Mutational analysis of a nanobody designed against an acyl carrier protein

The target was an acyl carrier protein from Actinomycetota: MFRKIQSILAERLGKDPEEITMESLLNEDLEVDSLDLVDLSMTLEDEYGIDILEGDTGEVITVGDVIRLVLDRLLEREGEVK

The starting nanobody, numbered sequentially along its chain, was: DVQLQESGGGSVQAGGSLTLSCTASGLILSIDAVGWYRQAPGKERELIATIFFDGGTNYKDSVQGRFIITRDNTGDNTKSTVTLQMNRLKPEDTAVYYCNTLDVDDGTTTWGQGTRVTVSS

Here is the predicted structure of the unmutated complex.
């Protein structure tokens, strides 16, 4: 999962994927702003078939926080499948 | 092929505690997350606690502060146990409890048979 998220972030933000780590700060290191957050959320929703924008995301500061959010939403979706 | 076994269920009085375990019976090379779910009679299965690959956790509001998910991470990829400590149990916690693993890159999720928890008032 990290490698896929890394590629999505690099493409959408115009960054070198090799410079993105689990500890990278979305704002300070990757320069993600409010508009970028919405765009990334929509991209991740489409890629994984999950809901991000309608839910409580909690505190999302690092790339690792994004990955954990996606995993949590995927587990919720799996629980809805009988 | 990975199989999960839930255990530790039983009957307790309200205010009591139980510890559930989720033990993998196969080789687990990579797990992104483990979730505990519960399903009360006539209701949908709901995710109540998650532990992630890095040890982070997330809880549903109804169990936050009462339930604690932990992972035995011994560094042996063939041995993985996830535990749900349930404290201050209430009758509304009565359900069948399931664990599930998620490995997104491997495309695998695995459900166990569940363990029953009954909380009497």
């Amino acid at each position: 999962m990290f490698r896929k998220i890394q590629s999505i972030l690099a493409e959408r933000l115009g960054k070198d994927p090799e410079e993105i780590t689990m500890e990278s700060l979305l704002n300070e290191d990757l320069e993600v702003d409010s508009l970028d957050l919405v765009d990334l959320s929509m991209t991740l929703e489409d890629e994984y078939g999950i809901d991000i924008l309608e839910g409580d995301t909690g505190e999302v500061i690092t790339v690792g926080d994004v990955i954990r959010l996606v995993l949590d939403r995927l587990l919720e979706r799996e629980g809805e499948v009988k | 092929d990975v199989q999960l076994q839930e255990s530790g269920g039983g009957s307790v009085q309200a205010g009591g505690s139980l510890t559930l375990s989720c033990t993998a019976s196969g080789l687990i090379l990579s797990i992104d997350a483990v979730g505990w779910y519960r399903q009360a009679p006539g209701k949908e299965r709901e995710l109540i606690a998650t532990i992630f690959f890095d040890g982070g956790t997330n809880y549903k509001d109804s169990v936050q502060g009462r339930f604690i998910i932990t992972r035995d991470n011994t560094g042996d990829n063939t041995k993985s146990t996830v535990t749900l400590q349930m404290n201050r149990l209430k009758p509304e916690d009565t359900a069948v409890y399931y664990c599930n693993t998620l490995d997104v890159d491997d495309g695998t999720t695995t459900w166990g048979q569940g363990t029953r928890v009954t909380v009497s008032s």

All structures and binding outcomes described here were predicted by computer rather than measured.

The D32E/V34L mutant was set against the starting sequence, and its predicted binding was indistinguishable. Both mutations lay in CDR1. D32 had rested on target L71, and the longer glutamate kept that contact while reaching target M1. Position 34 only grazed target L75 with either side chain. Small losses elsewhere, at target R68 and E78, may have offset any gain, and the starting design remained the parent sequence.

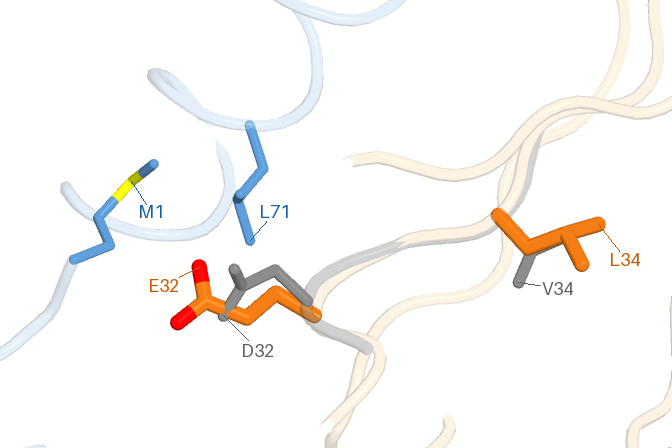
D32E and V34L near target M1 and L71, with old side chains in gray, new ones in orange and target residues in blue. Only one of the repeated predictions is pictured each time, with dashes for its possible hydrogen bonds; some don't hold up in repeat predictions, and the text doesn't count them.

Judged against the parent sequence, F53V with T109V conferred essentially no change in predicted binding. In CDR2, F53 had covered target M22, I67 and L71, whereas the smaller valine met only M1. In CDR3, V109 lay against target E78 as threonine had. New contacts from binder D105 to target F2 and R3 may have compensated for the missing ring. Neither mutation was kept.

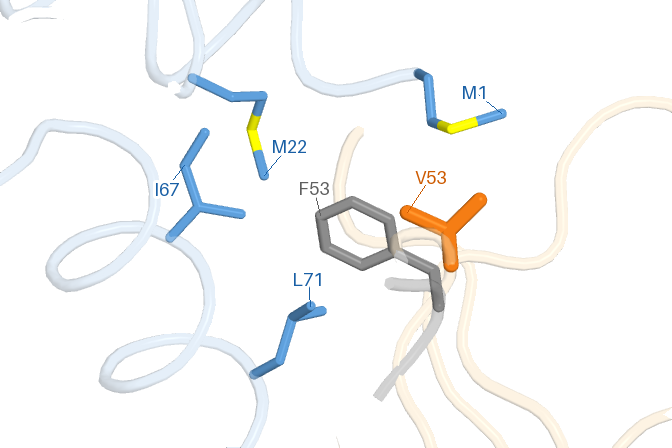
F53V beside target M1, M22, I67 and L71.

With D32Y and D54G, predicted binding fell sharply. The mutant could not be placed reliably on the target, so only the former contacts offered clues. Glycine removed the salt bridge from CDR2 residue D54 to target R68, while tyrosine put a bulky ring where a short aspartate had met target L71. Either could have been responsible, and both were discarded.

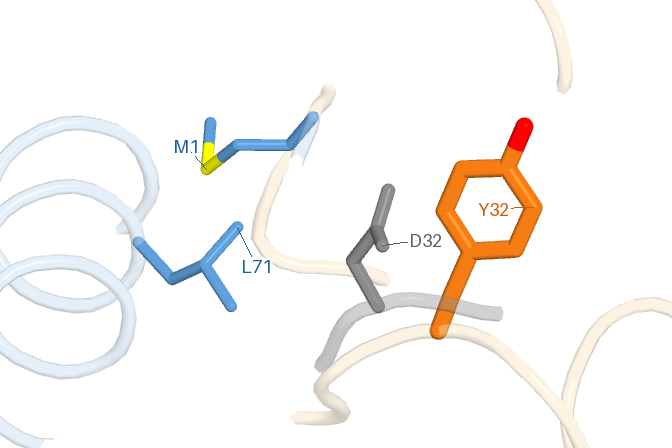
D32Y near target M1 and L71, with the mutant laid onto the parent's pose.

When the F52Y/V104M mutant was compared with the parent sequence, its predicted binding proved superior. In CDR2, Y52 preserved the phenylalanine's contacts with target R68, L71 and D72 and added a hydrogen bond to D72, although binder T50 lost its own bond to that residue. The larger change was in CDR3. V104 had touched only target M1, but methionine extended among I5, Y48, I67, V70 and L71, a hydrophobic pocket between target helices. Burial of this flexible, nonpolar side chain plausibly contributed, though the mutations were not tested separately. This mutant became the parent sequence.

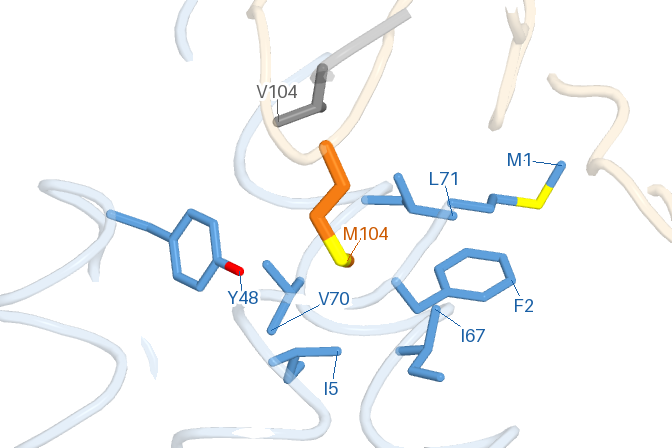
V104M with target I5, Y48, I67, V70 and L71.

Relative to the new parent, D32F with G35T conferred greatly diminished predicted binding. No dependable model of the complex emerged. In the parent, CDR1 residue D32 sat against target M1, F2 and L71, and G35 lay at the fringe of target L75. Both mutants with a ring at position 32 had thus fared badly, suggesting limited room, but a branched residue in place of glycine could also have disturbed the nanobody itself. The parent was retained.

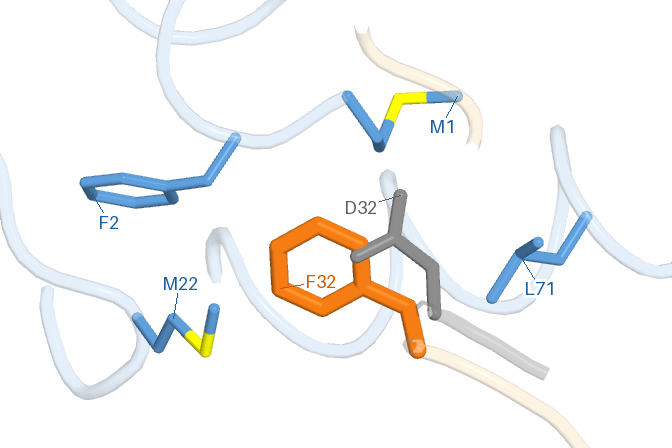
D32F near target M1, F2, M22 and L71.

On introduction of A33K and D105E, predicted binding dropped steeply. Again the nanobody found no convincing position. A33 in CDR1 had pressed against target L71, a poor setting for a long, charged lysine. D105 in CDR3 had hydrogen-bonded to the backbone of target K4, and the extra methylene of glutamate may have spoiled that geometry. The pair was rejected.

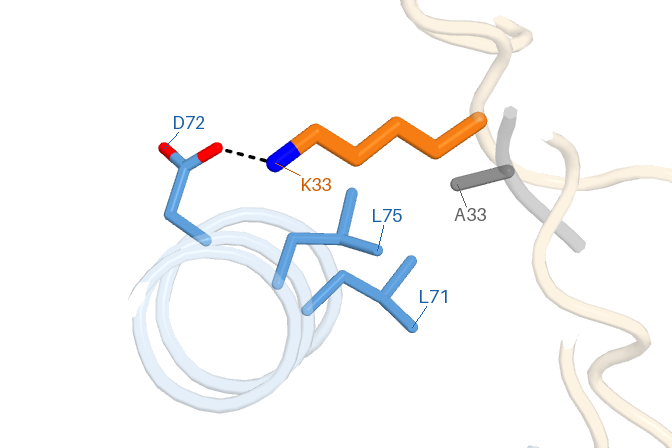
A33K near target L71, D72 and L75.

The D54T/M104S mutant was set against the parent sequence, and its modelled binding was inferior. Threonine gave up the salt bridge to target R68 for a glancing contact with M22. Serine, short and polar, left the pocket that methionine had occupied and merely brushed target M1. Binder T108 also lost its hold on target E78. With an interaction removed from each of CDR2 and CDR3, the decline could not be assigned to one mutation, and neither was kept.

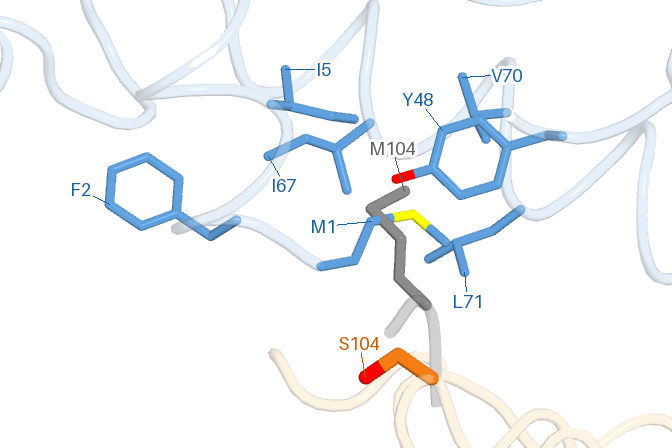
M104S with target M1, I5, Y48, I67, V70 and L71.

Judged against the parent, T50N with M104L made no appreciable difference to predicted binding. In CDR2, asparagine lay on target L75 just as threonine had. L104 contacted less of the pocket than methionine but still met target Y48 and L71, and its backbone formed a hydrogen bond to Y48. Binder D105 gained contacts with target F2 and R3, while framework residues Y37 and L47 stopped packing against target L75. These shifts apparently balanced, and the parent stood.

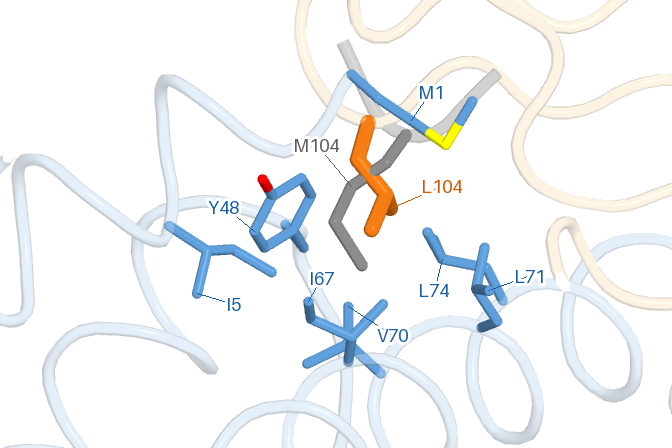
M104L among target I5, Y48, I67, V70, L71 and L74.

With the CDR3 mutations N100T and T108S, predicted binding stayed about the same. Position 100 made no lasting contact with the target in either form. Serine lost the hydrogen bond and packing that T108 had made with target E78, but neighboring binder residue T109 bonded to E78 instead. This glutamate seemed able to accept either partner. The mutations were not carried forward.

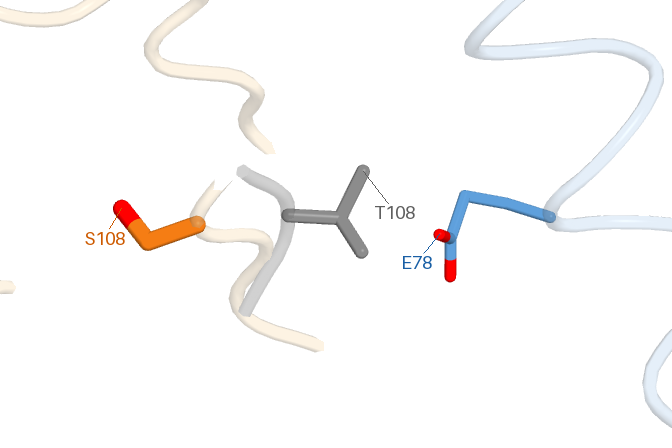
T108S beside target E78.

The D32P/M104P mutant was compared with the parent sequence, and its predicted binding was weaker. P32 kept the contact with target L71 but not those with M1 and F2, and P104 made no persistent contact at all. Proline restricts the backbone and lacks an amide hydrogen, so it may have reshaped either loop. As with serine, an emptied pocket accompanied a decline, and the parent was unchanged.

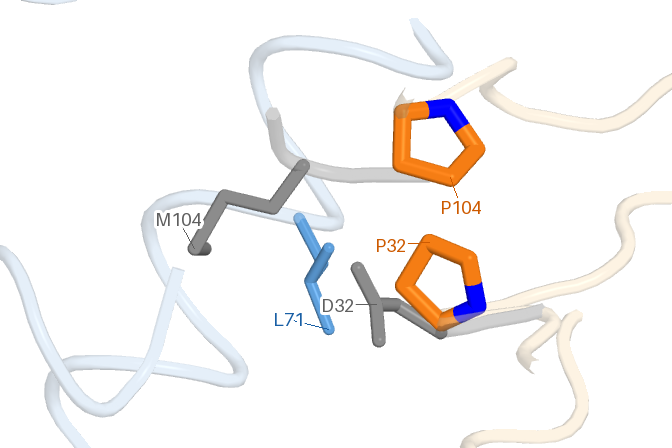
M104P and D32P near target L71, with the parent laid onto the mutant's pose.

Relative to the parent, Y52K with L102R conferred much poorer predicted binding. No trustworthy arrangement of the complex was obtained. Y52 had lain across target R68, L71 and D72, and CDR3 residue L102 had covered target L71, L74 and L75. The mutations brought positive charges onto a largely hydrophobic helix face, one of them near R68. The cost of burying those charges was a likely explanation, and both were dropped.

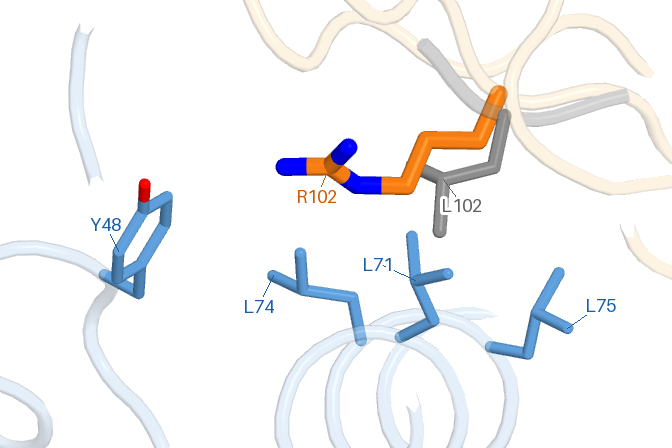
L102R near target Y48, L71, L74 and L75, with the mutant laid onto the parent's pose.

On introduction of D54I and D103N, predicted binding rose. Isoleucine gave up the salt bridge to target R68 but nestled against F2, M22, G64, I67 and R68. The backbone of binder G55 now hydrogen-bonded to R68, while binder F53 withdrew from target M22 and L71. The salt bridge was therefore dispensable, and the earlier glycine and threonine had perhaps offered too little nonpolar surface to replace it. Position 103 in CDR3 had no stable target contact before or after, making D54I the likelier, though unproven, cause. Both mutations entered the parent sequence.

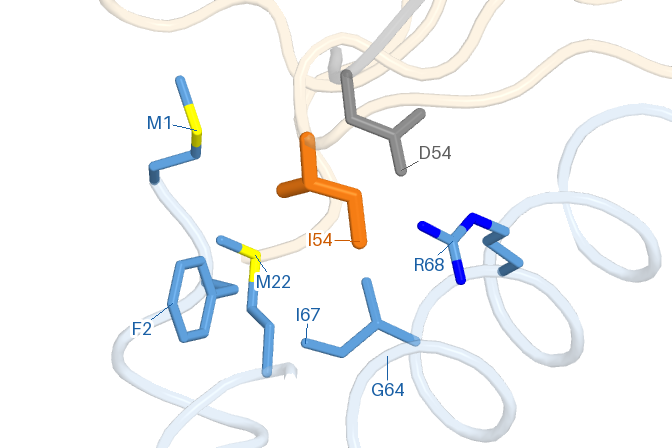
D54I with target F2, M22, G64, I67 and R68.

The L102Y/T109S mutant was set against this parent, and its computed binding was superior. Tyrosine shifted the contacts of position 102 along the target helix, leaving L71, keeping L74 and L75, and reaching E78. Unlike arginine, it offered a broad, uncharged ring to these leucines. S109 hydrogen-bonded to target E78, where threonine had only packed, and binder A33 gained contact with target L75. Either mutation could have helped, and the mutant became the parent sequence.

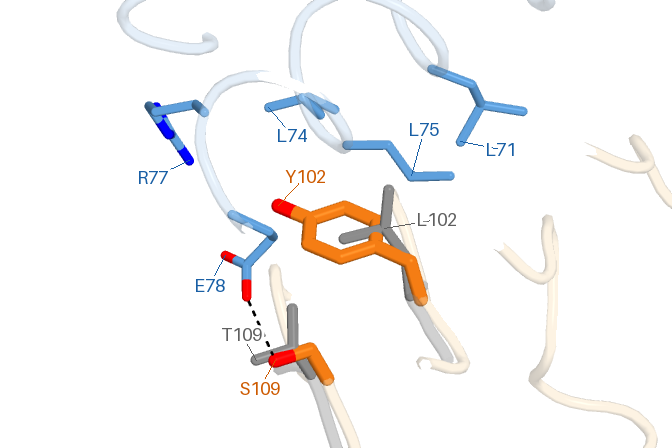
L102Y and T109S along target L71, L74, L75, R77 and E78.

Judged against that parent, G55N with D105G conferred diminished predicted binding. In CDR2, N55 preserved the backbone hydrogen bond to target R68 and added another through its side chain. However, D105 had packed on target F2 and bonded to the backbone of R3 and K4, whereas glycine scarcely reached K4. A carboxylate suits the exposed amide groups at the start of a helix, so its removal may have outweighed the new bond, though N55 could also have carried a cost. Neither mutation was retained.

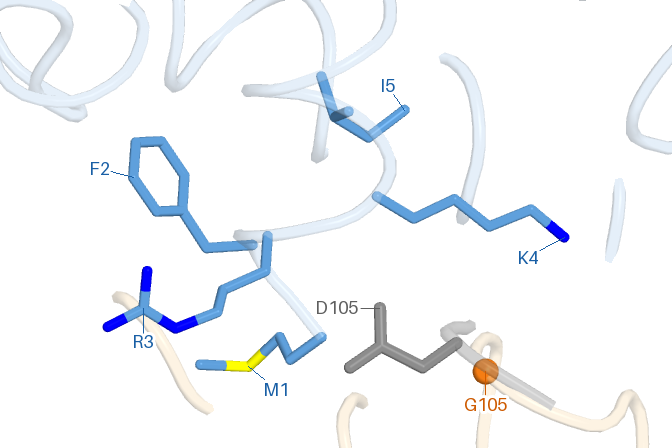
D105G beside target M1, F2, R3, K4 and I5.

With Y52W and S109R, predicted binding went down. Tryptophan kept the contacts with target R68 and L71 and added a hydrogen bond to the R68 backbone. Arginine replaced the serine's hydrogen bond with a salt bridge to target E78, but also came close to the positive charge of target R77. Repulsion there, or strain from the larger ring, may have outweighed the added interactions. The parent was kept.

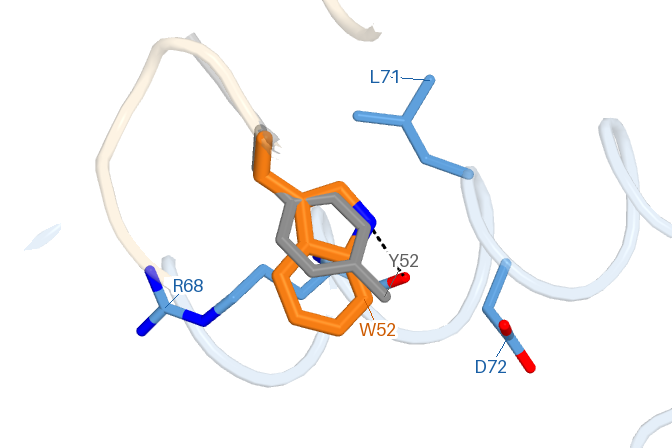
Y52W beside target R68, L71 and D72.

The A33M/G55N mutant was compared with the parent sequence, and its predicted binding was far inferior. M33 touched target L71 and L75 as alanine had, and N55 kept the backbone bond to target R68. Nearby, binder D32 lost contact with target L71, and binder Y102 with target L75. Methionine may have crowded its neighbors, in keeping with the lysine result, but these modest changes did not fully explain so large a fall, and G55N could not be excluded. The mutant was set aside.

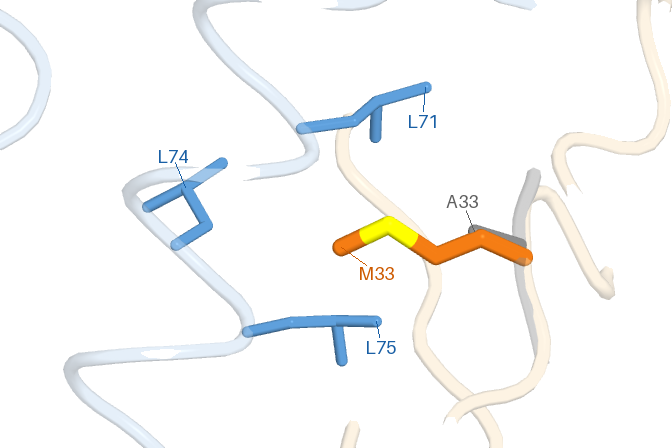
A33M against target L71, L74 and L75.

The best design carried F52Y, D54I, L102Y, D103N, V104M and T109S, and was predicted to bind far better than the starting nanobody, with a confidently modelled interface.

Its sequence was: DVQLQESGGGSVQAGGSLTLSCTASGLILSIDAVGWYRQAPGKERELIATIYFIGGTNYKDSVQGRFIITRDNTGDNTKSTVTLQMNRLKPEDTAVYYCNTYNMDDGTSTWGQGTRVTVSS

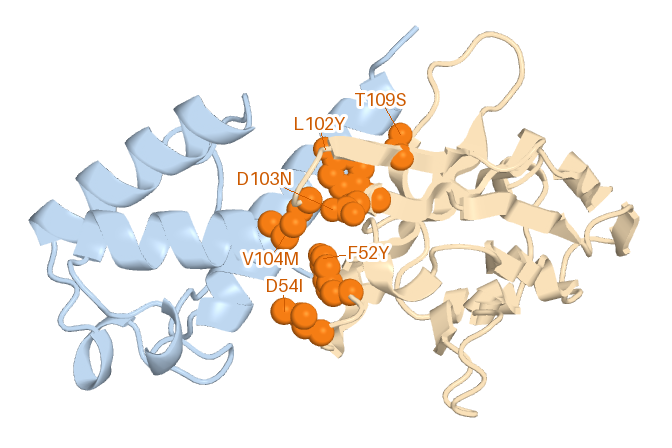
The final complex, with the target in pale blue, the nanobody in pale orange and side chains that differ from the start as orange spheres.

Overall, the predictions favored uncharged, largely nonpolar coverage of the target helix running from G64 to G79. Binder A33, Y52 and Y102, together with T50 and framework residues Y37 and L47, covered the face formed by target L71, L74 and L75. Position 104 was best served by a long hydrophobic residue, methionine or comparably leucine, directed toward the pocket around target I5, I67, V70 and L71. Position 54 favored isoleucine against target F2, M22 and I67 over a salt bridge to R68. At the edges, the preferred design had aspartate at 105 for the backbone of target R3 and K4, glycine at 55 beside target R68, and a small hydroxyl side chain at 109 for target E78.

Because mutations were made in pairs, the features to avoid were likewise inferences. The predictions disfavored mutants with rings or proline at binder position 32, long side chains at 33, positive charges at 52, 102 or 109, tryptophan at 52, asparagine at 55, serine or proline at 104, or a replacement for D105. Added hydrogen bonds and salt bridges did not by themselves ensure better predicted binding, and every improvement included new packing by a hydrophobic or aromatic side chain.